Side-chain edits in a minibinder against a Rieske domain-containing protein

The target, a Rieske domain-containing protein from Methanobacteriales: MEKVCSVSDVPEGTMRGFTVKLRYLLLVNLGGKFYAMDAVCPHMGGYLPIGKFENGIVTCPVHGSQYDVKTGKLVKDVPGFLKILTGGGSRDLNSYNVEVEDGSVFVKF

The starting design, a 90-residue minibinder: MLKKILKFLRYLRIFILHEITSNYYYERVKRKIKKILDSGKFDPKGKKYTPEQKSLKNYYENLLGALPYYKEYRKRRHKQYKKEIKFFLQ

The site was built largely from loops. The binder's second helix lay across target G45, Y47, P49 and I50 and reached the strand at M15 to G17, a surface mixing hydrophobic side chains with exposed backbone. Its first helix met target M44 and V62 and the helical residues L85 and T86. All structures and binding outcomes here were computed, and none was measured in an experiment. Each step made one edit to the incumbent, the best design so far, and only an edit predicted to improve binding was carried forward.

The first edit, Y to Q at position 73, gave a variant predicted to bind far less tightly than the incumbent. Y73, on the second helix, had rested against target G45, and with glutamine the binder could not be placed reliably. Glycine leaves the loop backbone exposed, and glutamine may have been too small to cover it.

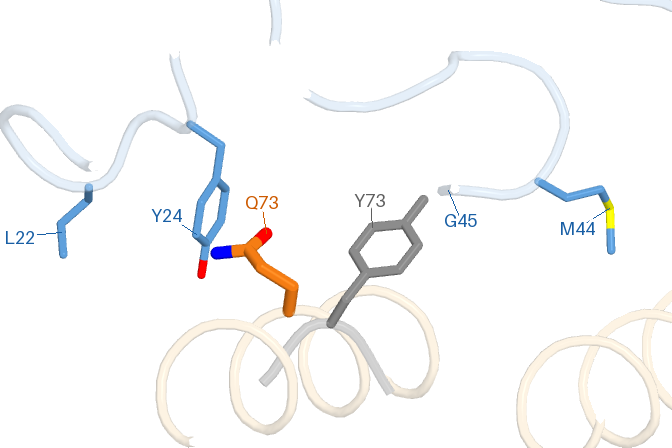
Y to Q at position 73, overlaid on the earlier pose, with the old side chain gray, the new one orange, and target L22, Y24, M44 and G45 blue. Dashes in these pictures mark polar contacts in a single prediction; the text follows the consensus of the predictions, so the two can differ.

After A to I at position 66, predicted binding deteriorated sharply. The alanine had been tucked against target Y47 and I50 in the middle of the second helix's binding face, and the variant had no well-defined docking. Probably a branched side chain could not fit where a methyl group had.

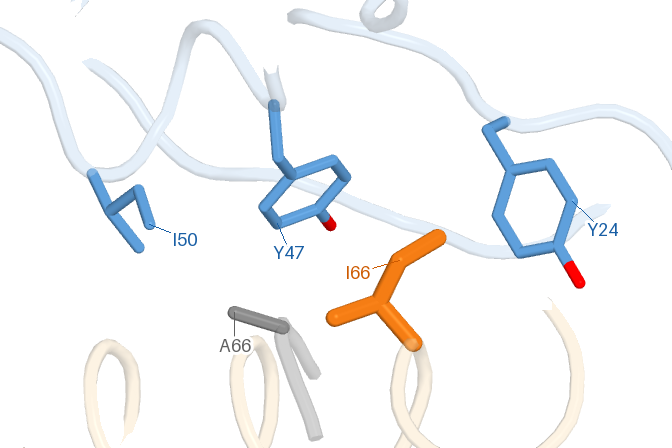
A to I at position 66, beside target Y24, Y47 and I50.

The variant with L to G at position 63 was severely impaired in modelled binding. The leucine had leaned on target I50, and without it the binder's position became uncertain. Glycine removes a hydrophobic contact and also tends to loosen a helix, so either effect could have been responsible.

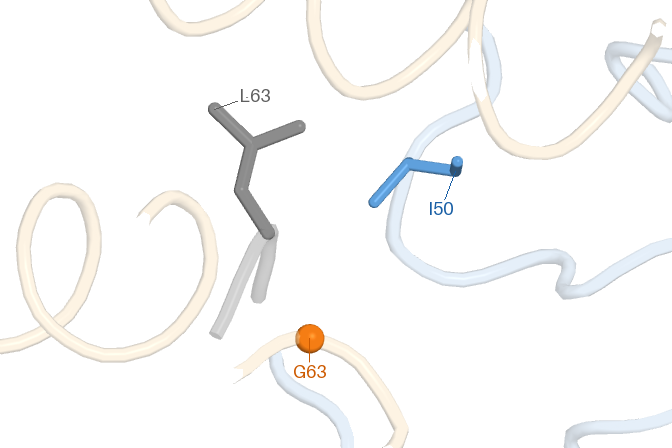
L to G at position 63, overlaid on the earlier pose next to target I50.

With Y to I at position 70, the binder was expected to associate much less readily than the incumbent. Y70 had both lain against target Y47 and hydrogen-bonded to its backbone. No dependable complex emerged with isoleucine, plausibly because it offers neither the ring nor the hydroxyl.

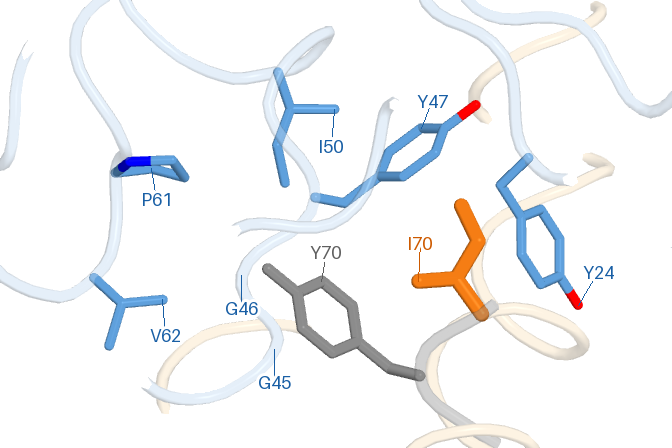
Y to I at position 70, with target Y47 and neighbours including G45, G46, I50 and V62.

H to E at position 18 looked like a wash in the prediction, so the starting design stayed. Glutamate sat against target M44 just as histidine had, which suggested that this first-helix contact did not require a ring and could tolerate a negative charge.

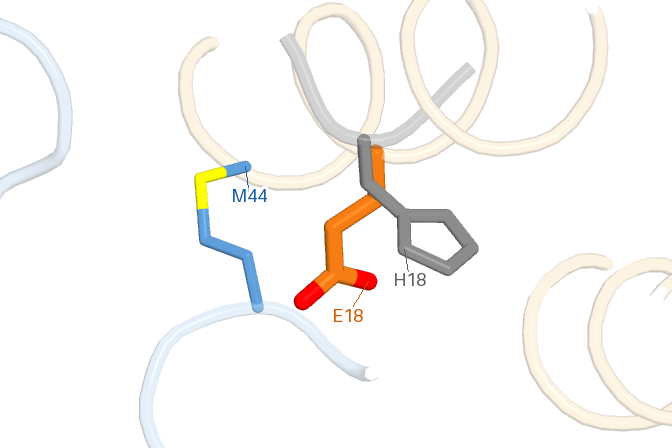
H to E at position 18, beside target M44.

The variant with E to F at position 72 was predicted to bind much more weakly than the incumbent. The glutamate, on the second helix, had only grazed target Y24, yet phenylalanine left the binder without a trustworthy placement. So slight a contact did not explain the loss, though a bulky ring might have crowded the rim of the interface.

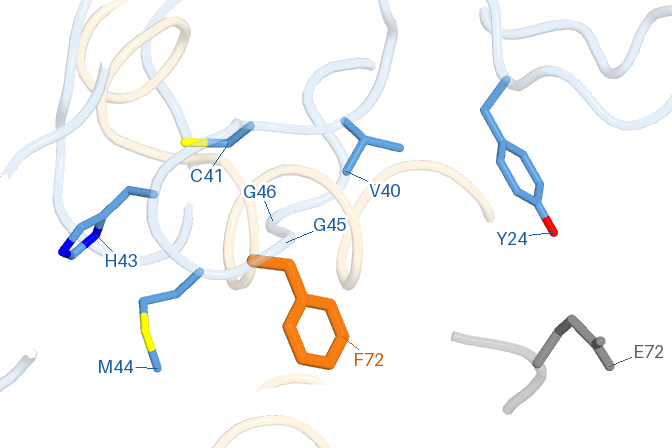
E to F at position 72, overlaid on the earlier pose near target Y24, V40 and the loop from H43 to G46.

After S to L at position 55, computed binding improved greatly, and this variant became the incumbent. The serine had made no lasting contact, and leucine only brushed target T14. Over on the first helix, however, binder I14 now met target T86. Leucine favors a helix more than serine does, so it may have steadied the second helix and helped seat the whole binder; its own contact seemed too light to account for the gain.

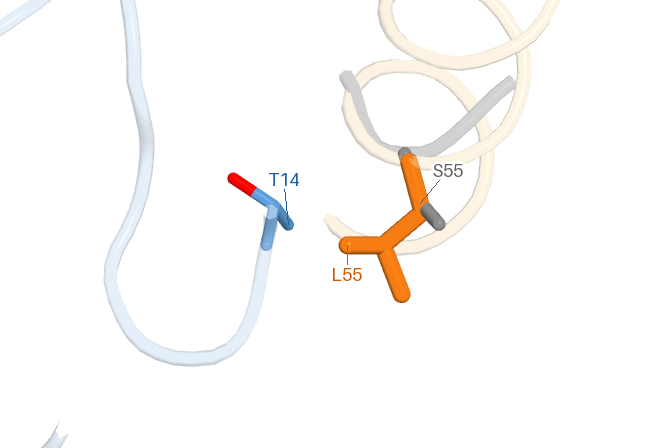
S to L at position 55, beside target T14.

With I to Y at position 14, predicted binding was impaired relative to the new incumbent. Isoleucine had pressed on target T86, whereas tyrosine found no stable partner. Binder L17 also lost target L85, and binder Y25 lost its packing and backbone hydrogen bond with target P61. The larger ring may have shifted the first helix.

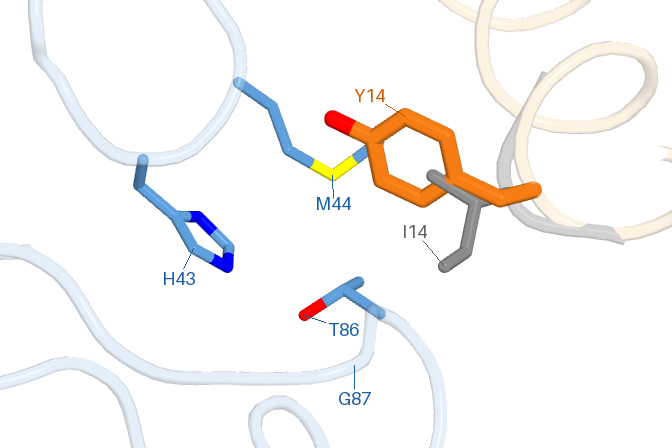
I to Y at position 14, with target H43, M44, T86 and G87.

Given Y to H at position 69, the binder was expected to associate about as readily as the incumbent, and the edit was not kept. Histidine preserved the contacts with target Y24, V40 and Y47 and the hydrogen bond to the G45 backbone, though it no longer packed against G45. Elsewhere, binder I14 gained target G87, and binder T21 and Y73 gained target M44, while binder L17 lost target T86 and binder Y25 lost target P61. A smaller hydrogen-bonding ring apparently did much the same job.

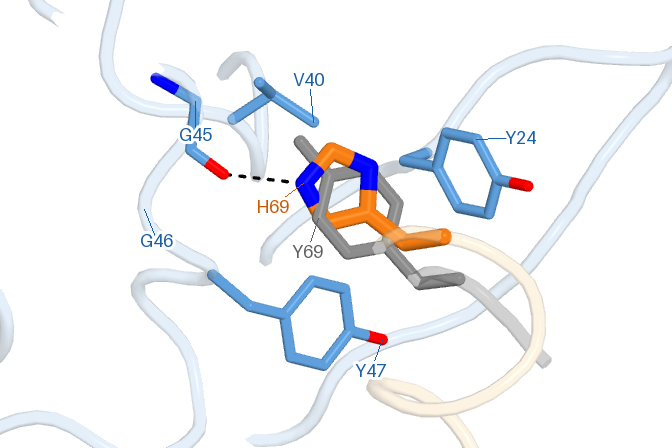
Y to H at position 69, among target Y24, V40, G45, G46 and Y47.

Y to M at position 25 looked like an improvement in predicted binding, and it joined L55 in the incumbent. Tyrosine had lain against target P61 and V62 and hydrogen-bonded to their backbone. Methionine kept the packing without those bonds, and binder T21, a turn away on the first helix, came into contact with target V62. A flexible nonpolar chain probably fitted this hydrophobic patch better than a rigid ring.

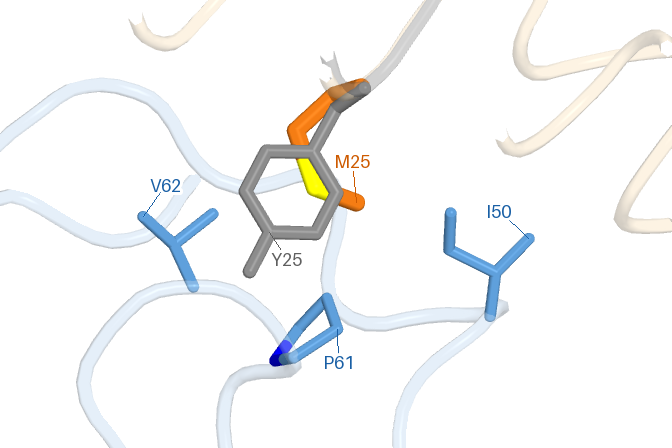
Y to M at position 25, with target I50, P61 and V62.

The variant with F to K at position 87 was predicted to bind as well as the incumbent and was set aside. Near the end of the second helix, neither residue engaged the target consistently, which would explain why so different a side chain mattered so little.

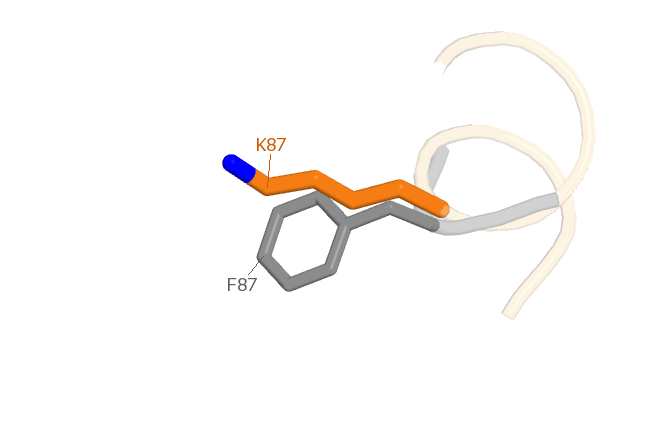
F to K at position 87, with no target residue near enough to draw.

After R to V at position 13, modelled binding remained comparable, and arginine stayed. Its hydrogen bond to the backbone of target L85 disappeared, and valine put nothing in its place. That bond was apparently dispensable, as is common when water can satisfy both partners.

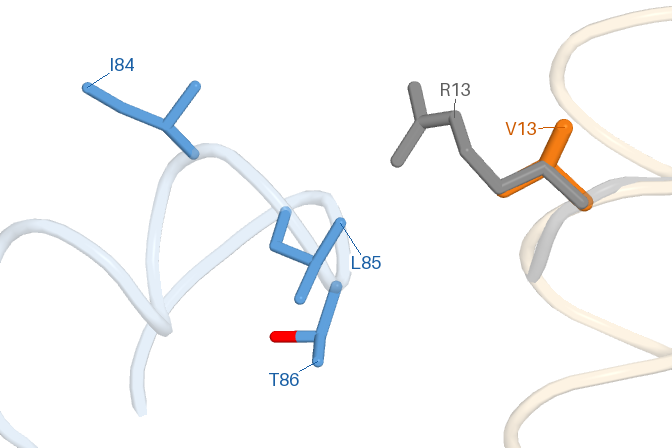
R to V at position 13, near target I84, L85 and T86.

With N to Q at position 62, predicted binding was essentially unchanged, and the incumbent stood. Asparagine had hydrogen-bonded to the backbone of target M15, G17 and P49 while nestling against R16 and P49. Glutamine retained the packing and the bond to G17. Binder N58 lost its bond to target M15, and binder T21 and Y69 lost their packing against target V62 and G45, respectively. Part of the polar network seemed to be enough.

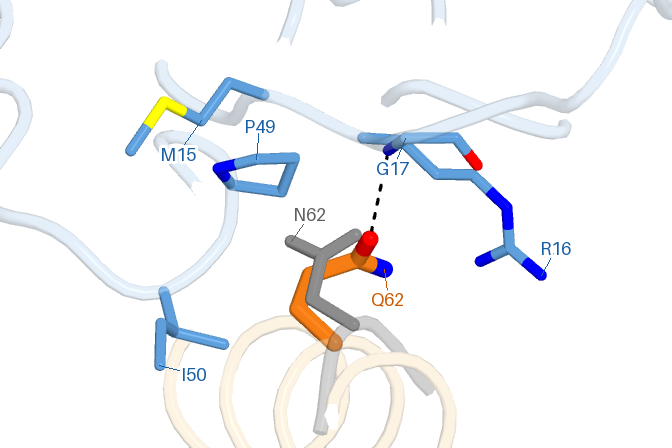
N to Q at position 62, with target M15, R16, G17, P49 and I50.

Carrying N to I at position 62, the binder was expected to associate far less readily than the incumbent. Isoleucine touched target P49 and I50 but gave up R16 and all of asparagine's hydrogen bonds. Binder T21 and N58 lost the same contacts as with glutamine, and binder Y59 came off target I50. The comparison suggested that this position needed a polar group able to pair with the target's backbone.

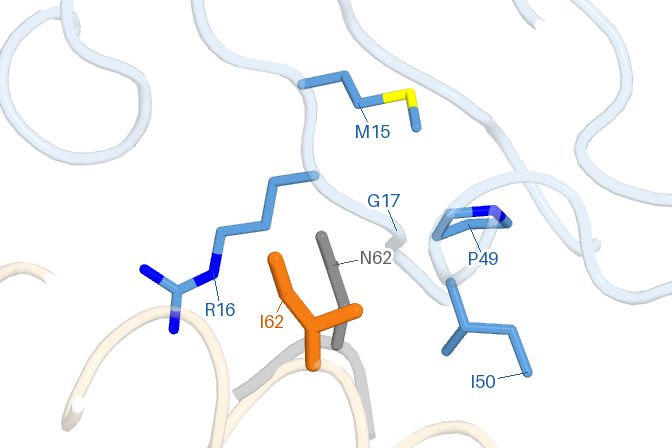
N to I at position 62, with target M15, R16, G17, P49 and I50.

I to L at position 14 looked like a draw in computed binding, so isoleucine remained. Leucine merely skimmed target T86. Binder R10 lost a hydrogen bond to the backbone of target G87, and binder T21 and Y69 stopped packing against target V62 and G45. The position seemed to accept a similarly sized aliphatic residue more easily than it had tyrosine.

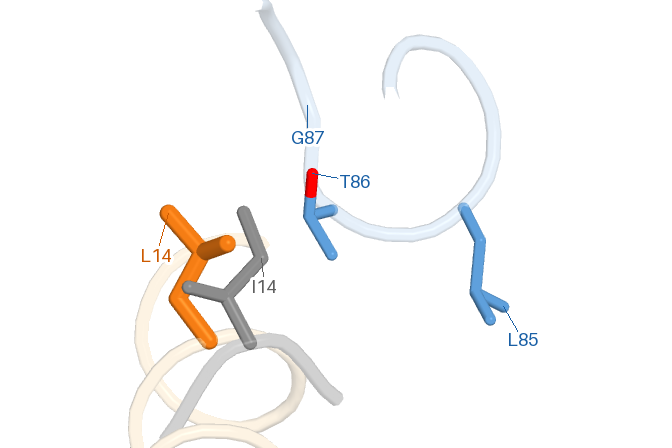
I to L at position 14, near target L85, T86 and G87.

The variant with Y to R at position 73 was predicted to bind about as tightly as the incumbent and was not adopted. By now Y73 hydrogen-bonded to the backbone of target M44 besides covering G45. Arginine kept the bond but not the packing, and binder T21 slipped off target V62. Reaching the loop backbone may therefore have mattered more than covering it, with glutamine too short to do so, although glutamine had been tried in an earlier design.

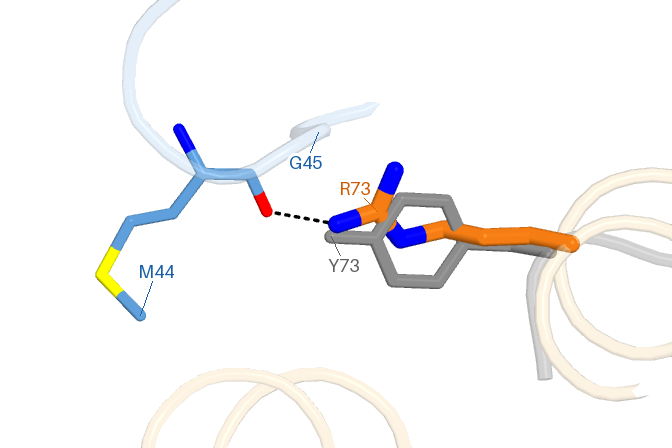
Y to R at position 73, beside target M44 and G45.

After H to G at position 18, predicted binding deteriorated. Glycine hardly reached target M44, against which histidine had rested, and binder L17 lost target T86. Since glutamate had been tolerated, the position probably needed some side chain to meet the methionine, or to keep the helix firm.

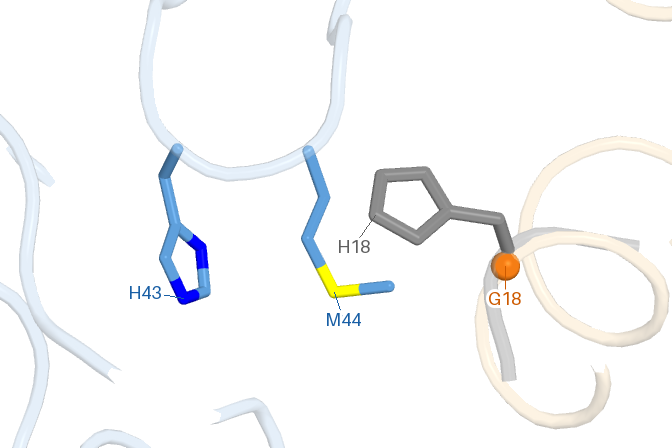
H to G at position 18, beside target H43 and M44.

With I to L at position 5, modelled binding was about unchanged, and the edit was dropped. Neither side chain, near the start of the first helix, held a contact with the target. The bond from binder R10 to the backbone of target G87 vanished, again at no evident cost.

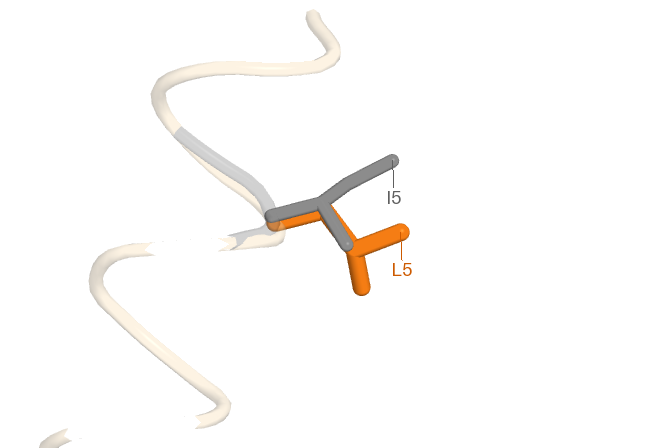
I to L at position 5, with no target residue within drawing range.

Given V to K at position 29, the binder was expected to associate much less readily than the incumbent. Valine, on the first helix, had only just reached target I50, and lysine made fuller contact. But that brought a charged residue against a hydrophobic one, which may have unsettled the helix: farther along it, binder R10 lost target G87 and binder I14 lost target T86.

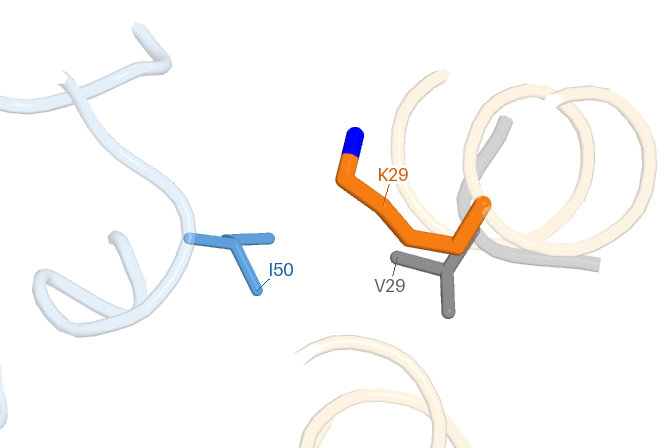
V to K at position 29, beside target I50.

The best design overall carried S to L at position 55 and Y to M at position 25. It was predicted to bind far better than the start, with a confidently modelled interface.

Its sequence: MLKKILKFLRYLRIFILHEITSNYMYERVKRKIKKILDSGKFDPKGKKYTPEQKLLKNYYENLLGALPYYKEYRKRRHKQYKKEIKFFLQ

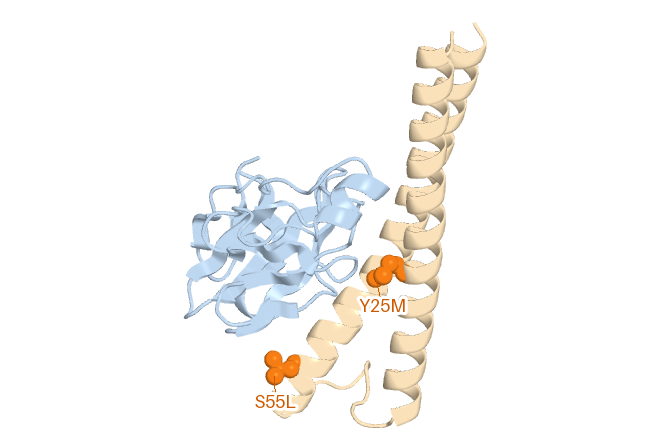
The whole final complex, with the target pale blue, the binder pale orange, and the changed binder side chains, M25 and L55, as orange spheres.

Taken together, the predictions favored a second helix fitted closely over the target loop from M44 to I50. That meant a small residue at binder position 66, leucine at 63 against target I50, and tyrosine at 70 against target Y47. They also favored side chains that could hydrogen-bond to exposed target backbone: an amide at 62, tyrosine or histidine at 69, and a long donor such as tyrosine or arginine at 73. Leucine was strongly preferred to serine at 55, despite its slight contact.

On the binder's first helix, the predictions favored methionine at 25 against target P61 and V62, an aliphatic residue at 14 near target T86, and a side chain at 18 able to reach target M44. Positions 5, 13 and 87 tolerated the substitutions tried. The choices to avoid, judging by predicted binding, were glycine at 18 or 63, isoleucine at 62, 66 or 70, glutamine at 73, a large aromatic ring at 14 or 72, and lysine at 29 beside the target's hydrophobic I50.